# Nanobody changes against a UPF0033 domain

The target is a UPF0033 domain-containing protein from the Terrabacteria group.

Target sequence: MQIVDARGLSCPEPAMMAYDALEEFPNEPVKILVSNATSKVNVSEVARRKRREVTVERDGDDFVIIVQ

Starting nanobody (VHH), numbered sequentially along the chain: QVQLQESGGGLVQAGGSLRLSCAASERNPRIQLMGWFRQGPGKEREFAAAIRLKWGITYYADSVKGRFTISRDNDKNTVYLQMNSLKPDDTAVYYCAANTLYVGLAMRRAEEWNYWGQGTQVTVSS

A model of the two together, with the target as the first chain:
Amino acid sequence: MQIVDARGLSCPEPAMMAYDALEEFPNEPVKILVSNATSKVNVSEVARRKRREVTVERDGDDFVIIVQ
Amino acid sequence: QVQLQESGGGLVQAGGSLRLSCAASERNPRIQLMGWFRQGPGKEREFAAAIRLKWGITYYADSVKGRFTISRDNDKNTVYLQMNSLKPDDTAVYYCAANTLYVGLAMRRAEEWNYWGQGTQVTVSS
Repeated sequence: MQIVDARGLSCPEPAMMAYDALEEFPNEPVKILVSNATSKVNVSEVARRKRREVTVERDGDDFVIIVQ
Repeated sequence: QVQLQESGGGLVQAGGSLRLSCAASERNPRIQLMGWFRQGPGKEREFAAAIRLKWGITYYADSVKGRFTISRDNDKNTVYLQMNSLKPDDTAVYYCAANTLYVGLAMRRAEEWNYWGQGTQVTVSS
């Protein structure tokens, strides 16, 4: 599973990182970590536009986005 | 396997400038982040600067902001560190690093990087 640790980064960087990782790993599970709801929404939208299945979980104040 | 080759270190007087280069091999095209750490006498290796190769977004340690500039030449798989207004406290071994992992602010920790050069000595005299 590929990991994208975008915690602490501001919009638009987490979504940009997610886009790049999903382009590089189109057929592998990707876990994306972000620290705010805006980034969670934007990263999830990037993944859904690429027609990937998205699961979102919380880890304290952070969000864990699993893209399958 | 990624190999990193640093160049450009040396001796310079305070107030002077040096430009470091680090060339990465072409064997791992997934390198997305390159940067520099430094280790001064009696100190731990510390983050200096990094650049995301695709977007050109740069990151600097507070101690070097405004004096150091990181840049890249993606056609040559090379990054540069332009060091201006050098101070004796900048004396260190400078290590090039590269990363195929997608890290954010964790890039400031040396253990988060998976490829390292051998280091080049920079000495700033008074």

All structures and binding outcomes here come from computer predictions of the complex, not from measurement.

## CDR3 and the CDR1 edge

Q: What does p.Ala110Pro do in the binder's CDR3?

A: It is predicted to be tolerated, with about the same affinity. Neither residue makes lasting contact with the target. The starting design remains the incumbent, the best so far, on which each variant is built and against which it is judged.

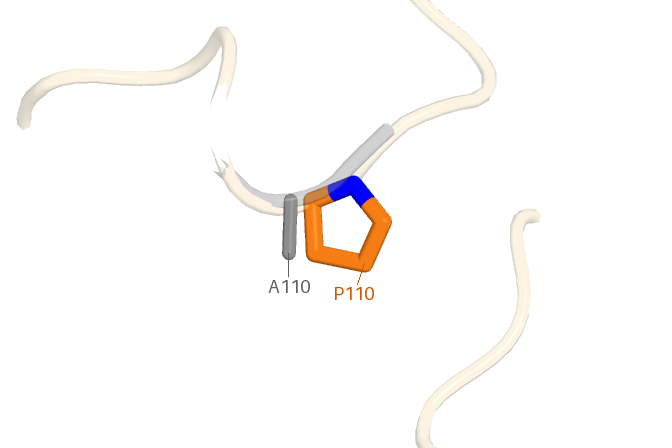
The site of p.Ala110Pro, with no target residue near enough to draw; close-ups show old side chains in gray, new ones in orange and target residues in blue. Each close-up shows one of several predicted models, with close polar atoms joined by dashes; the description keeps to bonds found in a majority of the models.

Q: How does p.Tyr102Lys fare, also in CDR3?

A: This change is expected to reduce affinity. Tyr102 lies against target Val4, Asp20 and Ala21 and hydrogen-bonds to Glu24, while its backbone pairs with that of Asp5. The variant cannot be placed reliably on the target. Lysine's charge should suit the acids, but its thin, flexible chain may be a poor substitute for a broad ring.

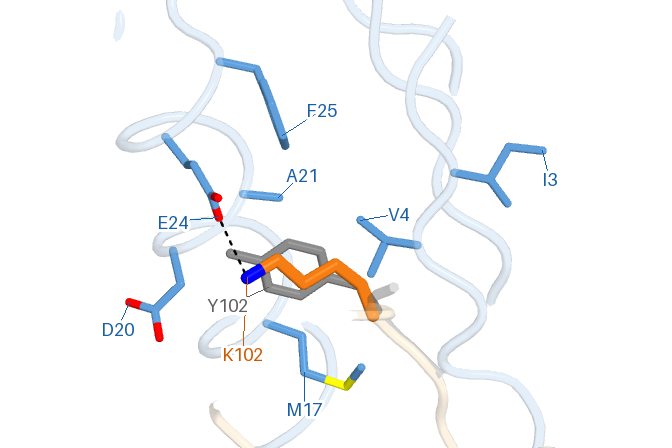
p.Tyr102Lys beside target Val4, Asp20, Ala21 and Glu24.

Q: What if p.Trp55Tyr in CDR2 joins p.Tyr102Arg and p.Leu105Asp in CDR3?

A: The combination is predicted to be severely damaging. In the incumbent, Trp55 covers target Met16 and Asp20 and hydrogen-bonds to the latter, while Leu105 rests on target Gly8 and Leu9. Both are replaced along with Tyr102, and no dependable complex emerges. The blame cannot be assigned to any one change.

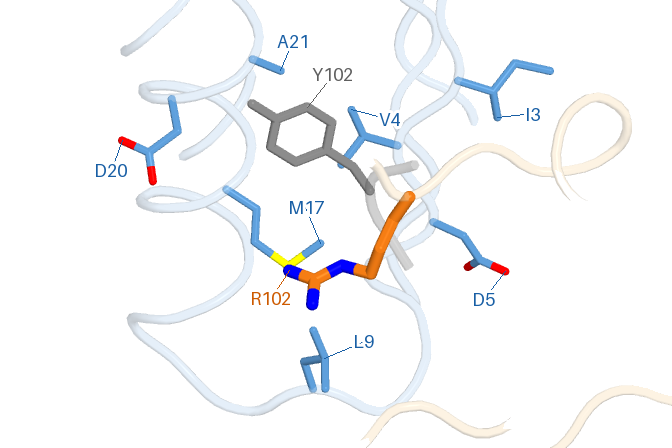
p.Tyr102Arg with target Val4, Asp5, Asp20 and Ala21.

Q: What comes of p.Arg30Trp in CDR1?

A: Affinity is expected to fall. Arg30 leans on target Phe25, whereas tryptophan meets Glu24 instead. Giving up a positive charge beside an acidic helix may be the cost.

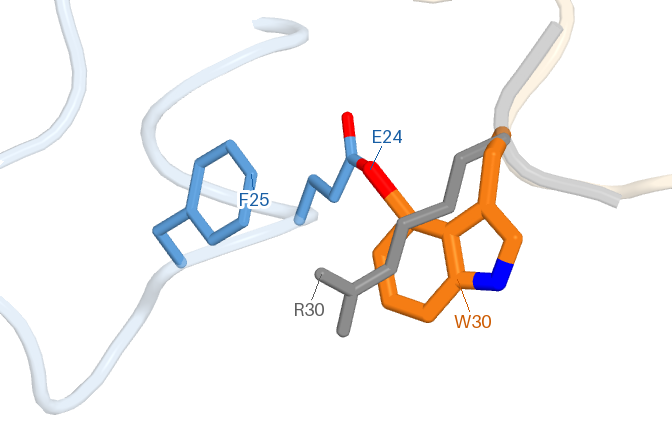
p.Arg30Trp near target Glu24 and Phe25.

## The middle of CDR3

Q: What is the effect of p.Val103Ala?

A: It is predicted to be damaging. Val103 only grazes target Asp5 and Met17, yet with alanine the binding mode becomes uncertain. Those light contacts explain little. Valine's branched shape may support the neighbouring binder residues, whose backbones pair with Asp5.

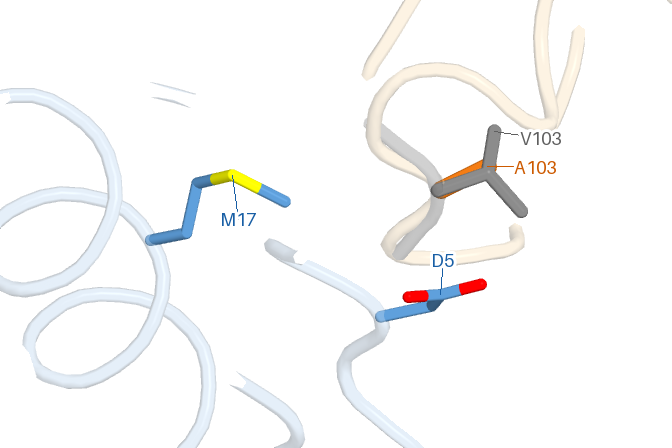
p.Val103Ala with target Asp5 and Met17.

Q: One position earlier, how does p.Tyr102Ile do?

A: A large drop in affinity is expected, and the model finds no convincing arrangement. Isoleucine is hydrophobic, but it is shorter than tyrosine and has no polar tip to offer target Glu24.

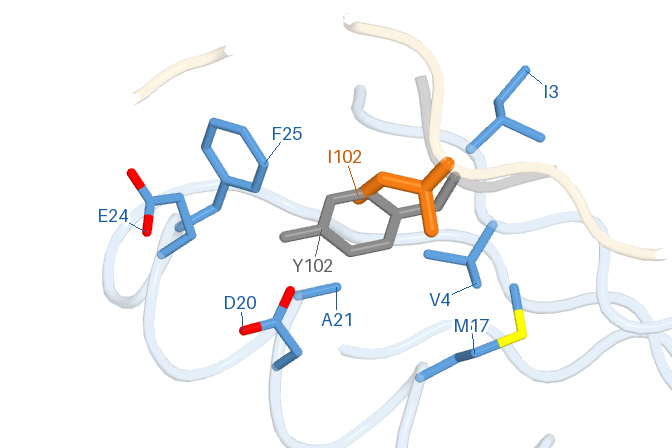
p.Tyr102Ile among target Val4, Asp20, Ala21 and Glu24.

Q: And p.Tyr102Ser?

A: This is also predicted to be highly damaging, and the placement is again unreliable. Serine keeps a hydroxyl, but probably too near the backbone to reach target Glu24, and it offers little surface to Val4 and Ala21.

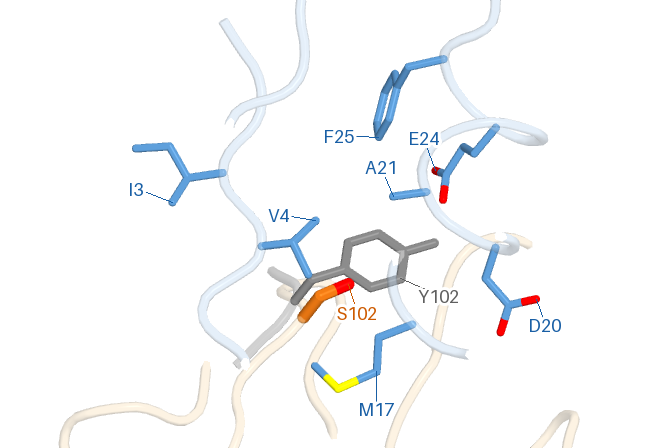
p.Tyr102Ser facing target Val4, Asp20, Ala21 and Glu24.

## CDR2 and CDR3 along the target's helix

Q: What follows from p.Trp55Pro in CDR2?

A: The variant is expected to reduce affinity, and its position on the target is unclear. Proline has neither the large ring that covers target Met16 nor a donor for the hydrogen bond to Asp20. It may also distort the loop.

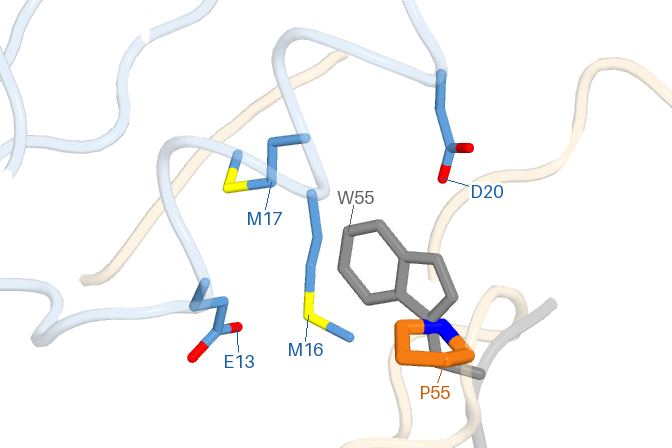
p.Trp55Pro beside target Met16, Met17 and Asp20.

Q: Back in CDR3, what does p.Val103Trp do?

A: It is predicted to be very damaging, leaving no trustworthy complex. Valine's light touch on target Asp5 and Met17 need not mean there is spare room. A bulky ring could push the paired backbones apart.

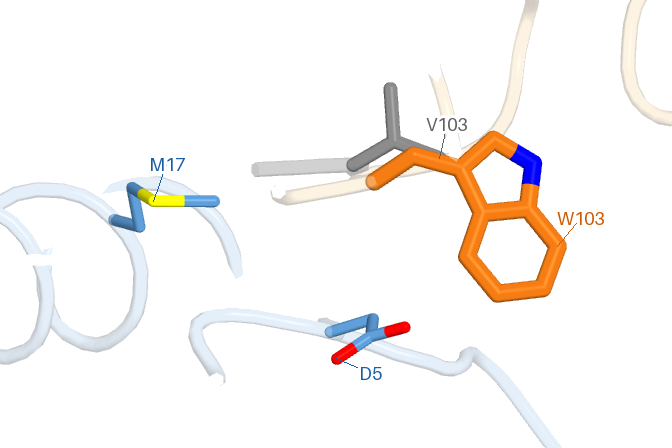
p.Val103Trp with target Asp5 and Met17.

Q: How does p.Ile57Asp in CDR2 compare with the incumbent?

A: Affinity is expected to drop sharply. Ile57 sits against target Glu13 and Met16, whereas the variant has no well-defined binding mode. Aspartate removes a nonpolar surface and would bring a negative charge near Glu13, a likely source of repulsion.

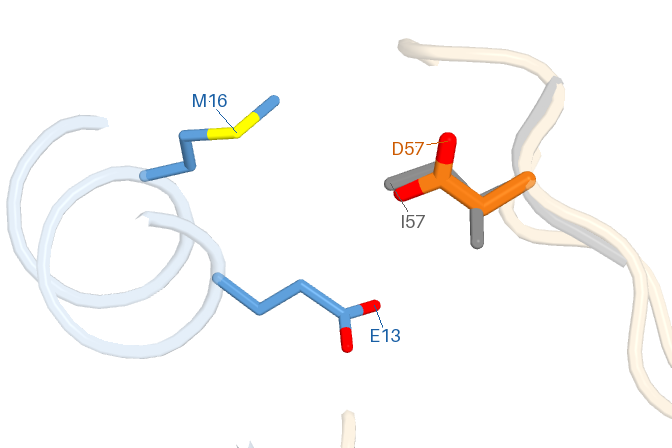
p.Ile57Asp, laid onto the earlier design's pose, near target Glu13 and Met16.

Q: What about p.Val103Lys in CDR3?

A: Severe damage to binding is predicted, with no secure placement. Target Asp5 is close, but a nearby acid does not guarantee a salt bridge. Together with the alanine and tryptophan variants, this suggests a need for a compact, branched, nonpolar side chain.

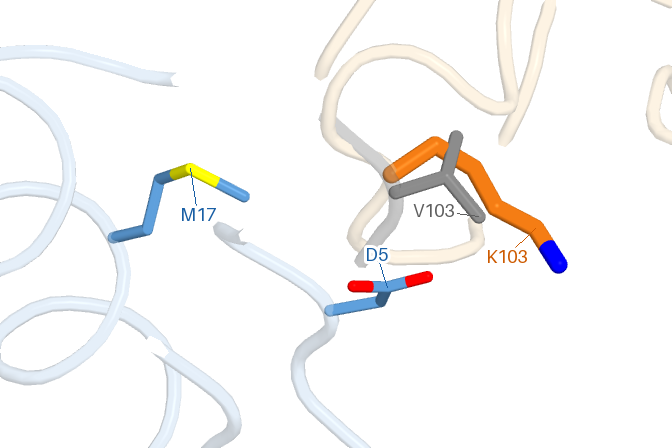
p.Val103Lys near target Asp5 and Met17.

Q: What happens with p.Arg52His and p.Tyr59Trp in CDR2, plus p.Ala106Leu in CDR3?

A: Together they are expected to reduce affinity greatly, and the complex becomes uncertain. In the incumbent, Arg52 lies against target Met17, Tyr59 hydrogen-bonds to Glu13, and Ala106 brushes Asp5. Shorter reach, a lost hydroxyl or added bulk could each contribute.

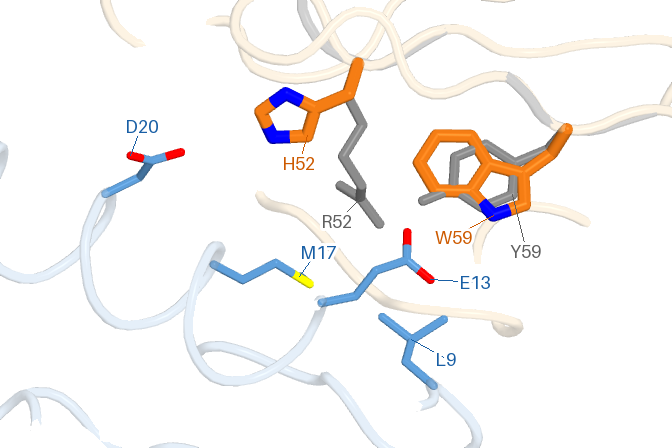
p.Tyr59Trp and p.Arg52His, laid onto the earlier design's pose, with target Leu9, Glu13, Met17 and Asp20.

Q: And p.Arg52Met combined with p.Val103Tyr and p.Gly104Trp?

A: This set is predicted to be strongly damaging and yields no credible arrangement. The backbone of binder Gly104 hydrogen-bonds to that of target Asp5, and large rings may crowd this close approach. The charge of binder Arg52 also disappears, so the causes cannot be separated.

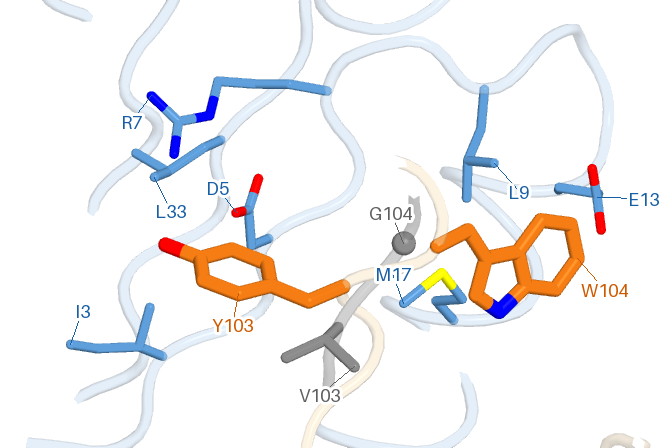
p.Gly104Trp and p.Val103Tyr, laid onto the earlier design's pose, near target Asp5, Arg7, Leu9 and Met17.

## CDR1 and the loops facing the target

Q: What does p.Gln32His do in CDR1?

A: It is predicted to be advantageous, and this variant becomes the incumbent. Neither glutamine nor histidine touches the target consistently, so direct contacts do not explain the gain.

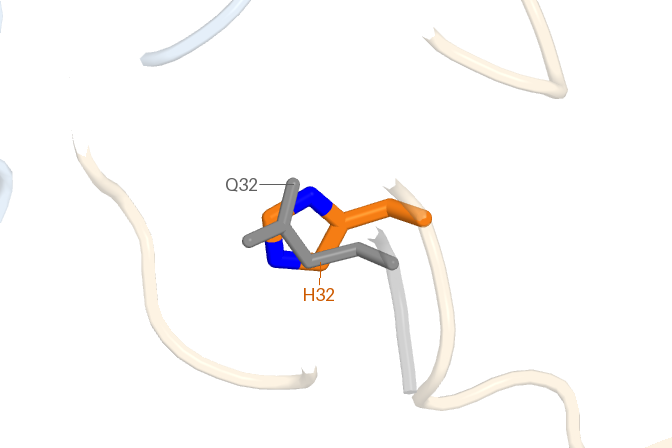
The site of p.Gln32His, with no target residue close enough to draw.

Q: With His32 in place, how does p.Leu105Asp fare in CDR3?

A: The change is expected to enhance affinity and is carried forward. Leucine rests on target Gly8 and Leu9. Aspartate keeps the Gly8 contact, gives up Leu9 and forms a backbone-to-backbone hydrogen bond with target Arg7.

Elsewhere, binder Tyr102 gains contact with target Met17, while binder Arg52 loses both its Met17 contact and a salt bridge to Glu13. The new bond does not use aspartate's charge, so the benefit may come from how the loop settles. This same change was part of an earlier damaging combination, which shows how little a group says about each member.

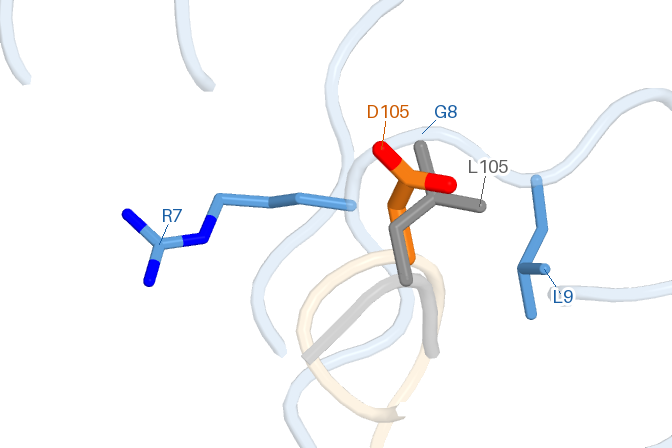
p.Leu105Asp beside target Arg7, Gly8 and Leu9.

Q: What results from p.Tyr59Phe, p.Tyr102Asp and p.Gly104Ala together?

A: A steep loss of affinity is predicted, and no reliable complex forms in the model. Phenylalanine lacks the hydroxyl that bonds to target Glu13. Aspartate would face target Asp20 and Glu24, and alanine adds a methyl where the backbone pairs with Asp5. Any of these could matter.

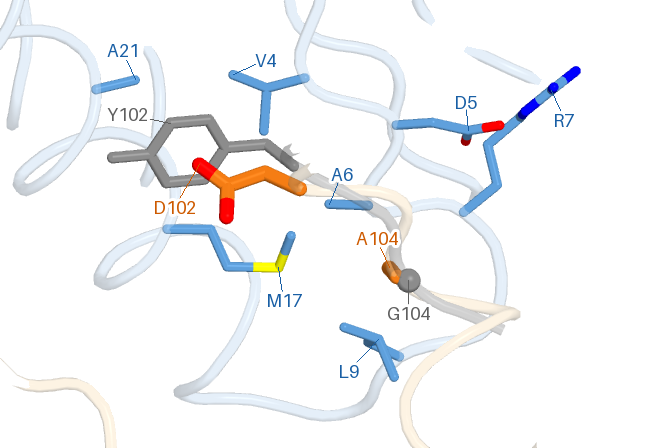
p.Tyr102Asp and p.Gly104Ala with target Val4, Asp5, Met17 and Ala21.

Q: What about p.Asn28Thr in CDR1, with p.Tyr102Arg and p.Ala106Gly in CDR3?

A: This variant is expected to enhance affinity and becomes the incumbent. Arg102 keeps tyrosine's contacts with target Val4 and Ala21 and the backbone bond to Asp5. It loses the Met17 contact but forms salt bridges with Asp20 and Glu24. Binder position 28 stays clear of the target, and Gly106 gives up alanine's faint contact with Asp5.

Binder Arg30 also gains a salt bridge to target Asp20. Binder Arg52 and Trp55 pick up Met17, although Trp55 loses its hydrogen bond to Asp20.

Arginine's flat, charged end may combine surface contact and polar bonding better than lysine's tip. That remains an inference, because other changes accompany it both here and in the earlier damaging combination.

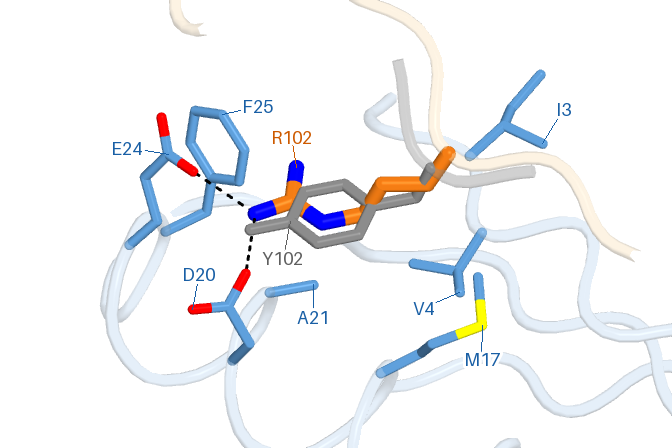
p.Tyr102Arg among target Val4, Asp20, Ala21 and Glu24.

## The interface as a whole

The best design overall carries p.Asn28Thr, p.Gln32His, p.Tyr102Arg, p.Leu105Asp and p.Ala106Gly. Its interface is modelled with confidence, and it is predicted to bind far better than the starting nanobody.

Final sequence: QVQLQESGGGLVQAGGSLRLSCAASERTPRIHLMGWFRQGPGKEREFAAAIRLKWGITYYADSVKGRFTISRDNDKNTVYLQMNSLKPDDTAVYYCAANTLRVGDGMRRAEEWNYWGQGTQVTVSS

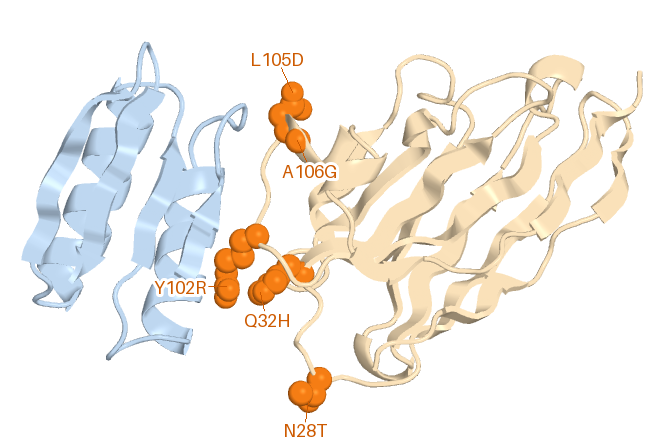
The whole final complex, with the target in pale blue, the binder in pale orange and side chains that differ from the start as orange spheres.

The predictions favor positive charge facing target Asp20 and Glu24, supplied by binder Arg30, Lys54 and Arg102. Position 102 appears to need a long side chain with a flat portion and a polar end, as tyrosine and arginine have.

They also favor backbone pairing, from binder positions 102 and 104 to target Asp5 and from Asp105 to target Arg7. Valine appears to suit position 103, and glycine is the cautious choice at 104, which changes only in combinations. His32 is favored despite making no steady contact.

In CDR2, the modelled interface rests on Trp55 covering target Met16 and Met17, Arg52 meeting Met17, nonpolar Ile57 lying against Glu13, and Tyr59 hydrogen-bonding to that same glutamate.

The predictions argue against tryptophan at binder position 30, proline at 55, aspartate at 57, short side chains or lysine at 102, and smaller, bulkier or charged replacements for Val103.